# Shaping a nanobody against a ChrR cupin-like protein

The target is a ChrR Cupin-like domain-containing protein from Rhodococcus jostii. Its site spans strands and loops, mixing hydrophobic and charged side chains.

Target sequence: MPKPEMEFHRTQARWVQPEDAAPGVWEQQLSHDPETGDTSLLQRYDPGTRTTAGVITHEFWEEVLLLEGDLRDITLNRTFTAGMYACRPPGMRHGPYLSTLGCLMFVNTRYPTGA

Starting nanobody: QVQLVESGGGLVQAGGSLRLSCAASGRTSDINIMGWFRQAQGKEREFVATISLRRGRIYYTNSVKGRFTISRDDATNTVYLQMNSLKPEDTAIYYCAAVRNVYTNGNDFDDGSNYWGQGTQVTVSS

Predicted starting complex, target first:
């Protein structure tokens, strides 16, 4: 019922362009809990990709590790690079973003439980 | 902490070729992506080609696919842009850009992780 038991394996999943995402945003699901909706994924921005306009919020916790490239938060005028980490509680305002050279991120999302 | 120097620009007739070079110096072992951008007069800077140095992944903007080739020489810390079948609309200042891994340098105070060269002019006459 929870996320599947998965040892080290090659990531062979197809890159999927999310509905309503800006051109150049791609995702690859790594693991998913169908009961809670919790997900681990790779997210890729092609070079020059800008997220759709507006500040972003989510109803889930989001943790992000930048694996490669750059990501500029346009609101903050701050550029993040590989090795940087973000932990965003539900409702945290962030972005929008521009990736000038492209980027690759590991993203984990989890929904709050009835705590 | 990374300096980028472009060369190889110039004037060429339409249909001709040029090869741009970008030599990186400084803390080059931490660079994870390098690429080429261009800015024509009166336009915004646009992506041309990038190469991921660890993964080898290469991207091109659509208007240059099949005509331009990005490559690198690890021995000289140099990235190249071979530009073939040049058109007048390729006329621009071409910039080299790079980004470094932050976890090998924790003293980045101003979000200045992107590095840019001074640019080299490419002019394609009809």

Every structure and outcome here is a computed prediction, untested by experiment. Numbering is sequential along each chain, not an antibody scheme. Replaced residues belong to the binder, their contact partners to the target. Each step modifies the current lead and is compared with it.

## Step 1: Position 50

Consider Thr50 to Lys, where the CDR2 threonine rests against target Pro47. Does it raise, lower, or preserve binding?

Prediction: Lowers it sharply. No reliable binding pose emerges, perhaps because a long, charged side chain cannot fit here. The starting design stays.

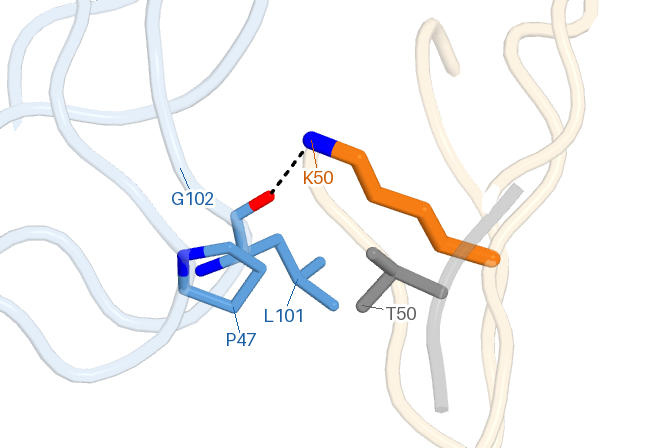
Thr50 to Lys near target Pro47 and Leu101, with the old side chain gray, the new orange and target residues blue. Throughout, dashed lines are the polar contacts of just the one model drawn; the text counts only contacts that most of the models share.

## Step 2: Position 114

In CDR3, Asn114 touches and hydrogen-bonds to target Asp70. Does Asn114 to Val leave affinity intact?

Prediction: No, affinity actually increases, making this the current lead. Valine gives up the hydrogen bond but packs against both Asp70 and Thr100, which probably outweighs the loss.

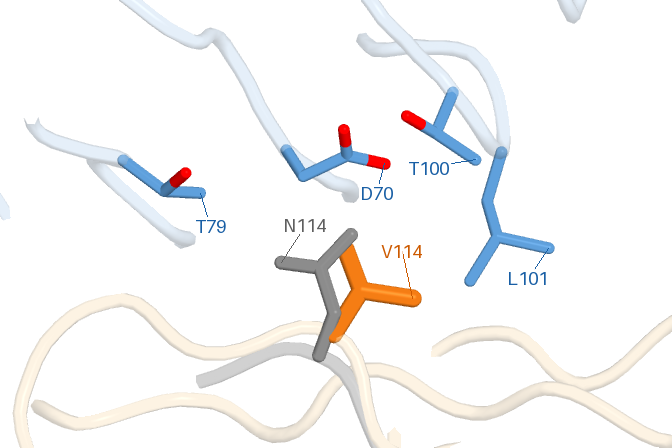
Asn114 to Val beside target Asp70 and Thr100.

## Step 3: Positions 50, 59, 99 and 112

Thr50 and Tyr59 touch target Pro47, with Tyr59 also hydrogen-bonding to Arg44. Val99 contacts Gly69, Asp70, Thr81 and Leu101, and Gly112's backbone hydrogen-bonds to Thr79. Do Thr50 to Ser, Tyr59 to Thr, Val99 to Thr and Gly112 to Lys leave binding unchanged?

Prediction: No, binding goes far down, and the docking becomes uncertain. Lost nonpolar packing may contribute, but no single replacement can be blamed.

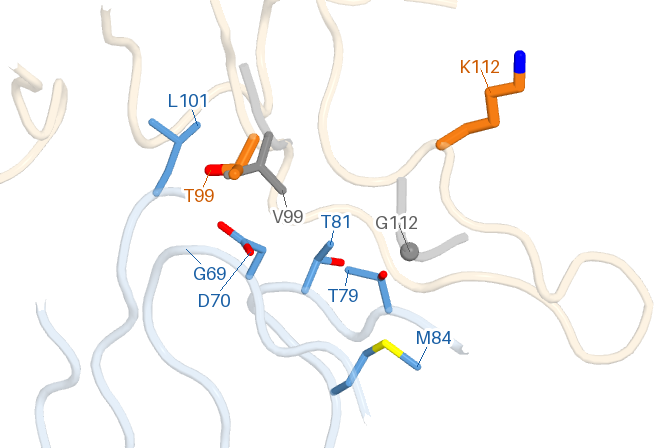
Val99 to Thr and Gly112 to Lys near target Thr79, Thr81 and Leu101.

## Step 4: Positions 31, 98 and 102

Ile31 has no lasting partner, Ala98 grazes target Leu101, and Val102 touches Met84 while hydrogen-bonding to Ala82, backbone to backbone. If you tried Ile31 to Leu, Ala98 to Val and Val102 to Gly, what would you anticipate?

Prediction: An improvement, and all three carry forward. Gly102 keeps the backbone bond but loses Met84, while the other two change little. Binder Arg100 and Asn101 also lose interactions, so the contacts do not explain the gain.

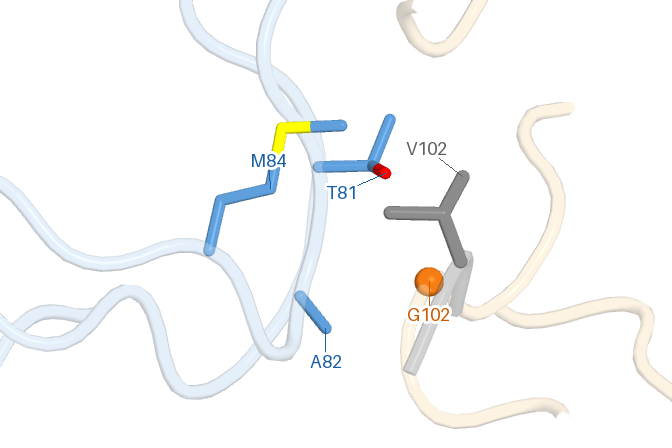
Val102 to Gly beside target Ala82 and Met84.

## Step 5: Positions 32, 33 and 114

Asn32 hydrogen-bonds to target Gly69's backbone, Ile33 lies against Glu68, Gly69 and Leu101, and Val114 meets Asp70 and Thr100. Consider Asn32 to Ser, Ile33 to Leu and Val114 to Asn. Do they raise, lower, or preserve binding?

Prediction: Lower it greatly, leaving no dependable pose. Reversing step 2 probably costs something, and the CDR1 replacements may add to that.

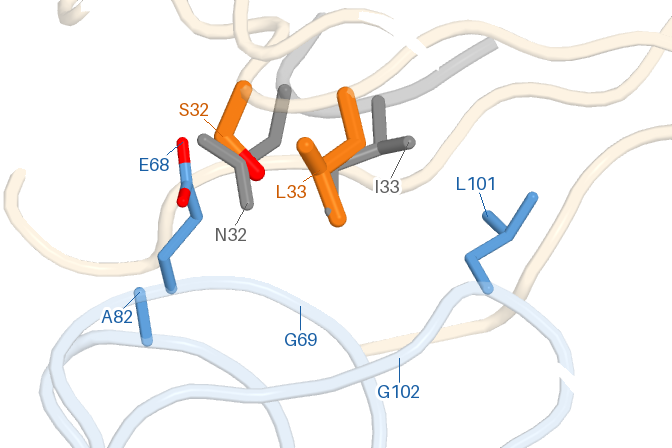
Ile33 to Leu and Asn32 to Ser near target Glu68, Gly69 and Leu101.

## Step 6: Positions 33, 59, 97 and 102

Ile33 packs as before, Tyr59 touches target Pro47, Ala97 brushes Leu101, and Gly102 bonds to Ala82's backbone. Do Ile33 to Leu, Tyr59 to Phe, Ala97 to Val and Gly102 to Lys leave affinity intact?

Prediction: No, affinity drops steeply. The binder cannot be placed reliably. Leu33 recurs from step 5, making it a suspect, though its effect is not isolated.

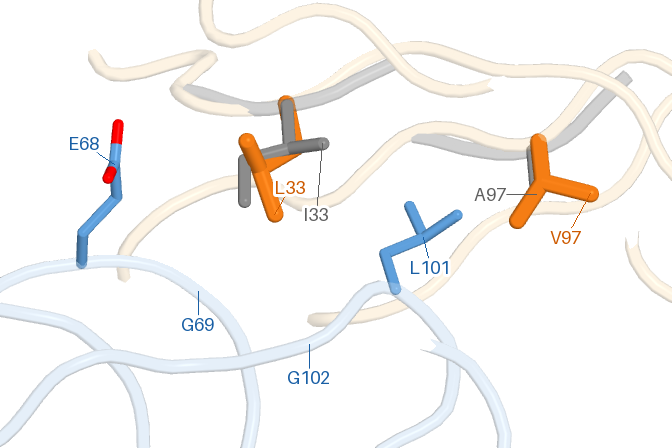
Ile33 to Leu and Ala97 to Val near target Glu68 and Leu101.

## Step 7: Position 98

Val98 only grazes target Leu101. Does Val98 to Trp leave binding unchanged?

Prediction: No, binding goes down sharply. Tryptophan gains no contact, and binder Tyr103 loses its packing against target Gly83. The bulky ring may distort CDR3.

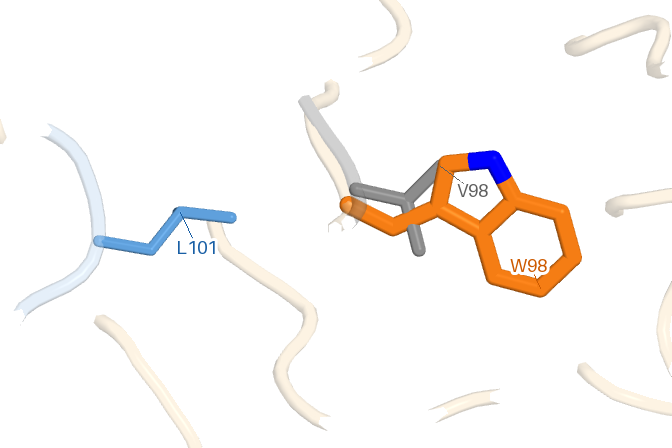
Val98 to Trp near target Leu101.

## Step 8: Positions 52, 98 and 114

Ser52 hydrogen-bonds to target Glu68, Val98 skims Leu101, and Val114 touches Asp70 and Thr100. If you tried Ser52 to Thr, Val98 to Ile and Val114 to Arg, what would you expect?

Prediction: A large decline, with no trustworthy pose. Every side chain grows, so crowding is plausible, but its source is unresolved.

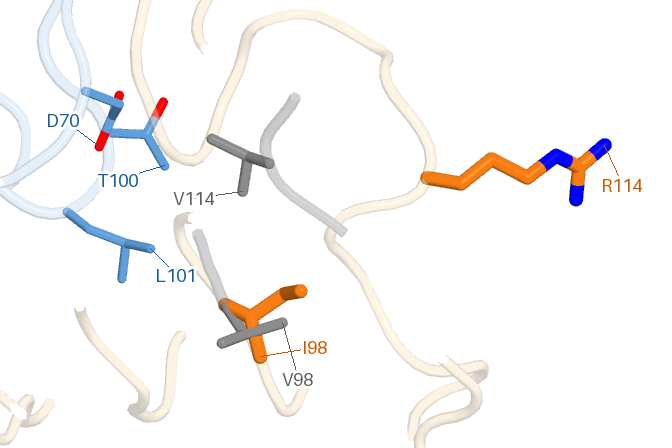
Val114 to Arg and Val98 to Ile, overlaid on the earlier pose, near target Asp70, Thr100 and Leu101.

## Step 9: Position 32

Consider Asn32 to Asp, where asparagine hydrogen-bonds to target Gly69's backbone. Does it raise, lower, or preserve binding?

Prediction: Raises it, and Asp32 joins the current lead. It keeps the bond and adds packing against Glu68. That closer fit may outweigh repulsion between the two negative charges.

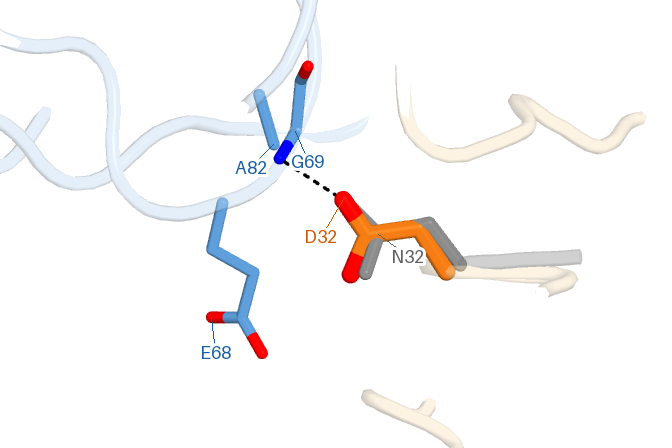
Asn32 to Asp beside target Glu68 and Gly69.

## Step 10: Position 109

Phe109 in CDR3 makes no persistent target contact. Does Phe109 to Gln leave affinity intact?

Prediction: Yes, affinity is essentially intact, probably because glutamine does not engage the target either. Phe109 stays.

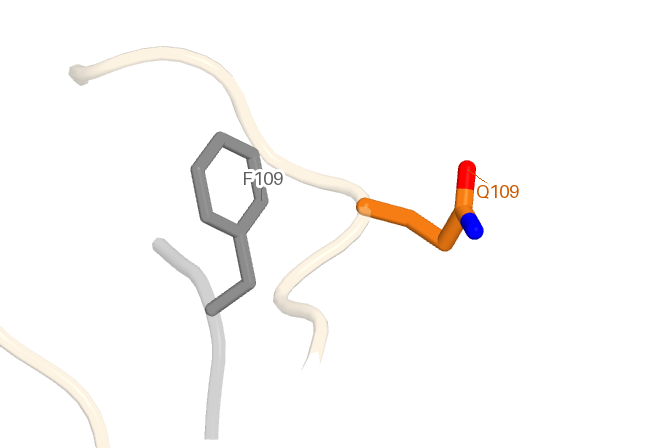
Phe109 to Gln, with the old binder overlaid on the new pose and no target residue close enough to draw.

## Step 11: Position 112

Gly112 lightly brushes target Thr79 and Thr81. Does Gly112 to Asn leave binding unchanged?

Prediction: Yes, about unchanged, so glycine remains. Asparagine hydrogen-bonds to Thr81, which may merely repay the cost of shedding water.

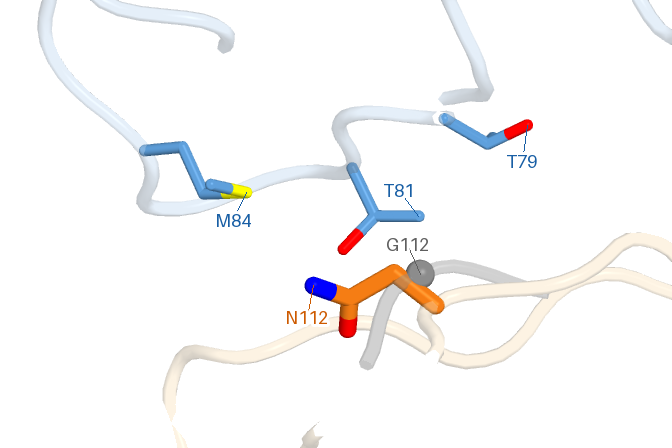
Gly112 to Asn beside target Thr79 and Thr81.

## Step 12: Position 57

Arg57 in CDR2 sits near another positive charge, target Arg44. If you tried Arg57 to Tyr, what would you anticipate?

Prediction: Essentially no change, and Arg57 stays. Tyrosine removes the charge but finds no steady partner, and the repulsion was probably mild.

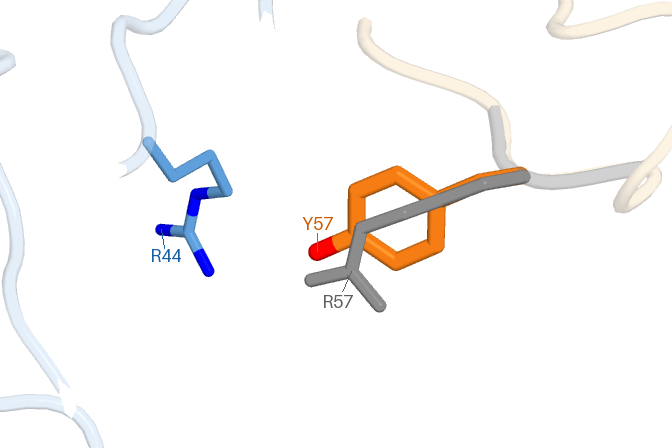
Arg57 to Tyr near target Arg44.

## Step 13: Position 103

Consider Tyr103 to Arg, where the CDR3 tyrosine leans on target Gly83. Does it raise, lower, or preserve binding?

Prediction: Roughly preserves it, and the current lead stands. Arginine still touches Gly83 and adds a backbone hydrogen bond to Ala82, apparently an even trade for the ring.

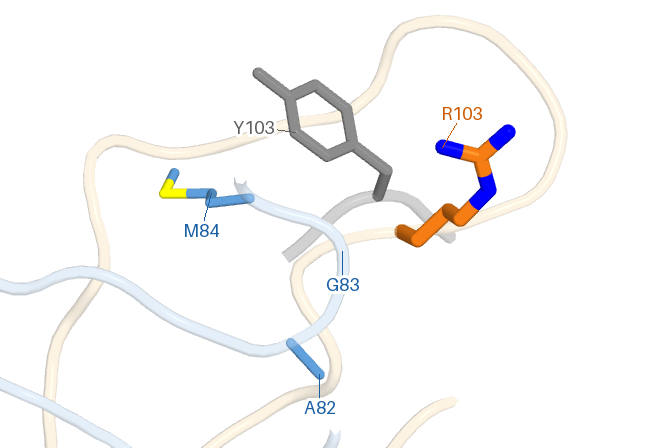
Tyr103 to Arg beside target Ala82 and Gly83.

## Step 14: Position 102

Gly102 pairs its backbone with that of target Ala82. Does Gly102 to Thr leave affinity intact?

Prediction: Yes, affinity is about the same, so glycine stays. Threonine keeps the pairing and also bonds its hydroxyl to Ala82's backbone, which seems to add little.

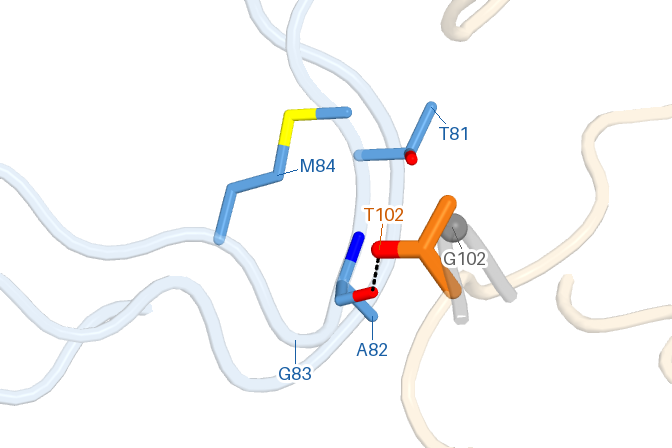
Gly102 to Thr beside target Ala82 and Met84.

## Step 15: Positions 100, 101, 103 and 113

Arg100 grazes target Thr81, Asn101 brushes Ala82, Tyr103 rests on Gly83, and Ser113 has no regular partner. Do Arg100 to Leu, Asn101 to Gln, Tyr103 to Phe and Ser113 to Asp leave binding unchanged?

Prediction: No, binding goes up, and all four carry forward. Phe103 nestles against Leu65, Leu67, Ala82 and Gly83, while the others make only glancing contacts. Binder Ala97 now packs against target Leu101. Losing the hydroxyl may suit the ring to this hydrophobic patch, but the gain belongs to the group.

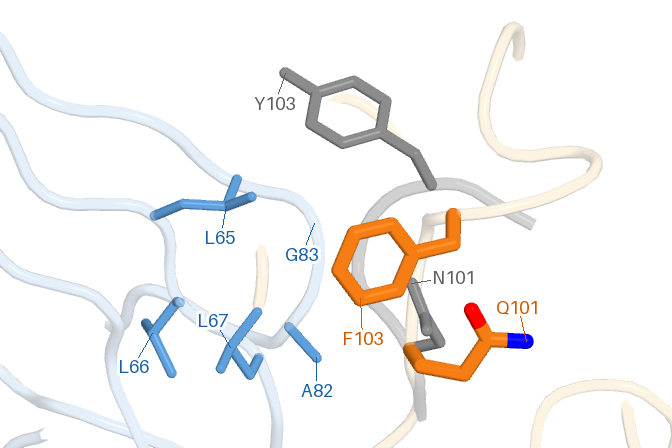
Tyr103 to Phe and Asn101 to Gln near target Leu65, Leu67 and Ala82, with the old binder overlaid on the new pose.

## Step 16: Position 59

Tyr59 lies against target Pro47. If you tried Tyr59 to Asn, what would you expect?

Prediction: Essentially no change, and tyrosine remains. Asparagine also reaches Pro47, suggesting that a ring is optional here.

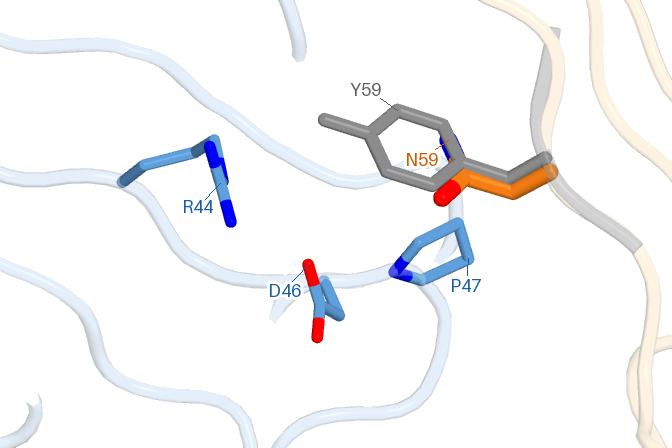
Tyr59 to Asn near target Arg44 and Pro47.

## Step 17: Positions 33, 99 and 114

Ile33 touches target Glu68, Gly69 and Leu101; Val99 meets Gly69, Asp70, Thr81 and Leu101; Val114 contacts Asp70 and Thr100. Consider Ile33 to Leu, Val99 to Ala and Val114 to Ile. Do they raise, lower, or preserve binding?

Prediction: Lower it. Leu33 and Ile114 keep the same partners, but Ala99 loses Thr81 and scarcely reaches the rest, and binder Ala97 loses its Leu101 packing. A gap at position 99 is plausible, though not tested alone.

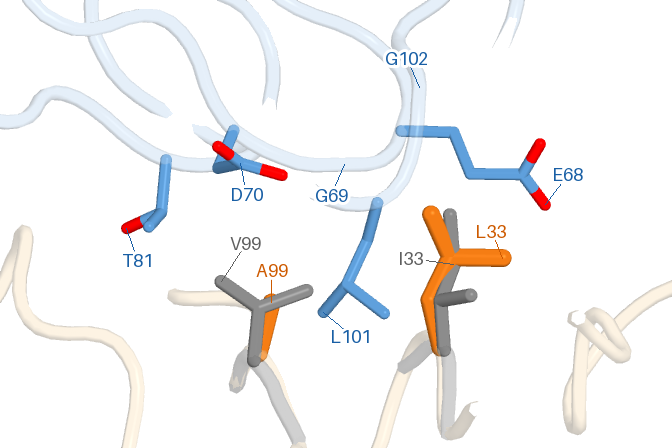
Ile33 to Leu and Val99 to Ala near target Gly69, Asp70 and Leu101.

## What this target wants

The best design comes from step 15 and is predicted to bind far better than the start. It combines the replacements of steps 2, 4, 9 and 15.

Final sequence: QVQLVESGGGLVQAGGSLRLSCAASGRTSDLDIMGWFRQAQGKEREFVATISLRRGRIYYTNSVKGRFTISRDDATNTVYLQMNSLKPEDTAIYYCAVVLQGFTNGNDFDDGDVYWGQGTQVTVSS

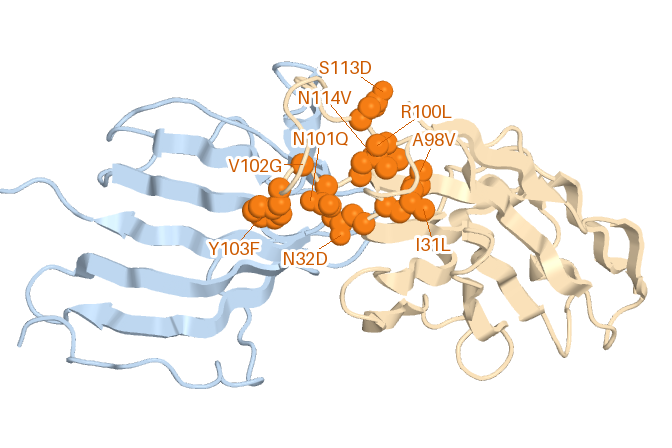
The final complex, with the target pale blue, the binder pale orange and side chains that differ from the start as orange spheres.

The predictions favor compact, branched side chains around target Gly69, Asp70, Thr100 and Leu101, supplied by binder Ile33, Thr50, Val99 and Val114 and flanked by framework Phe37 and Trp116. Binder Phe103 covers target Leu65 and Leu67, although its benefit is not isolated.

Polar contacts complete the modelled interface. Target Glu68 takes a hydrogen bond from binder Ser52 and a salt bridge from binder Arg55. Binder Asp32 and Gly102 bond to the target's backbone, and threonine serves about as well at 102.

The predictions disfavor lysine at binder position 50, tryptophan at 98, and the tested combinations that alter Ile33, Val99 or Val114. They tolerate the single replacements tried at 57, 59, 109 and 112, where an added hydrogen bond or a removed repulsion brings no clear gain.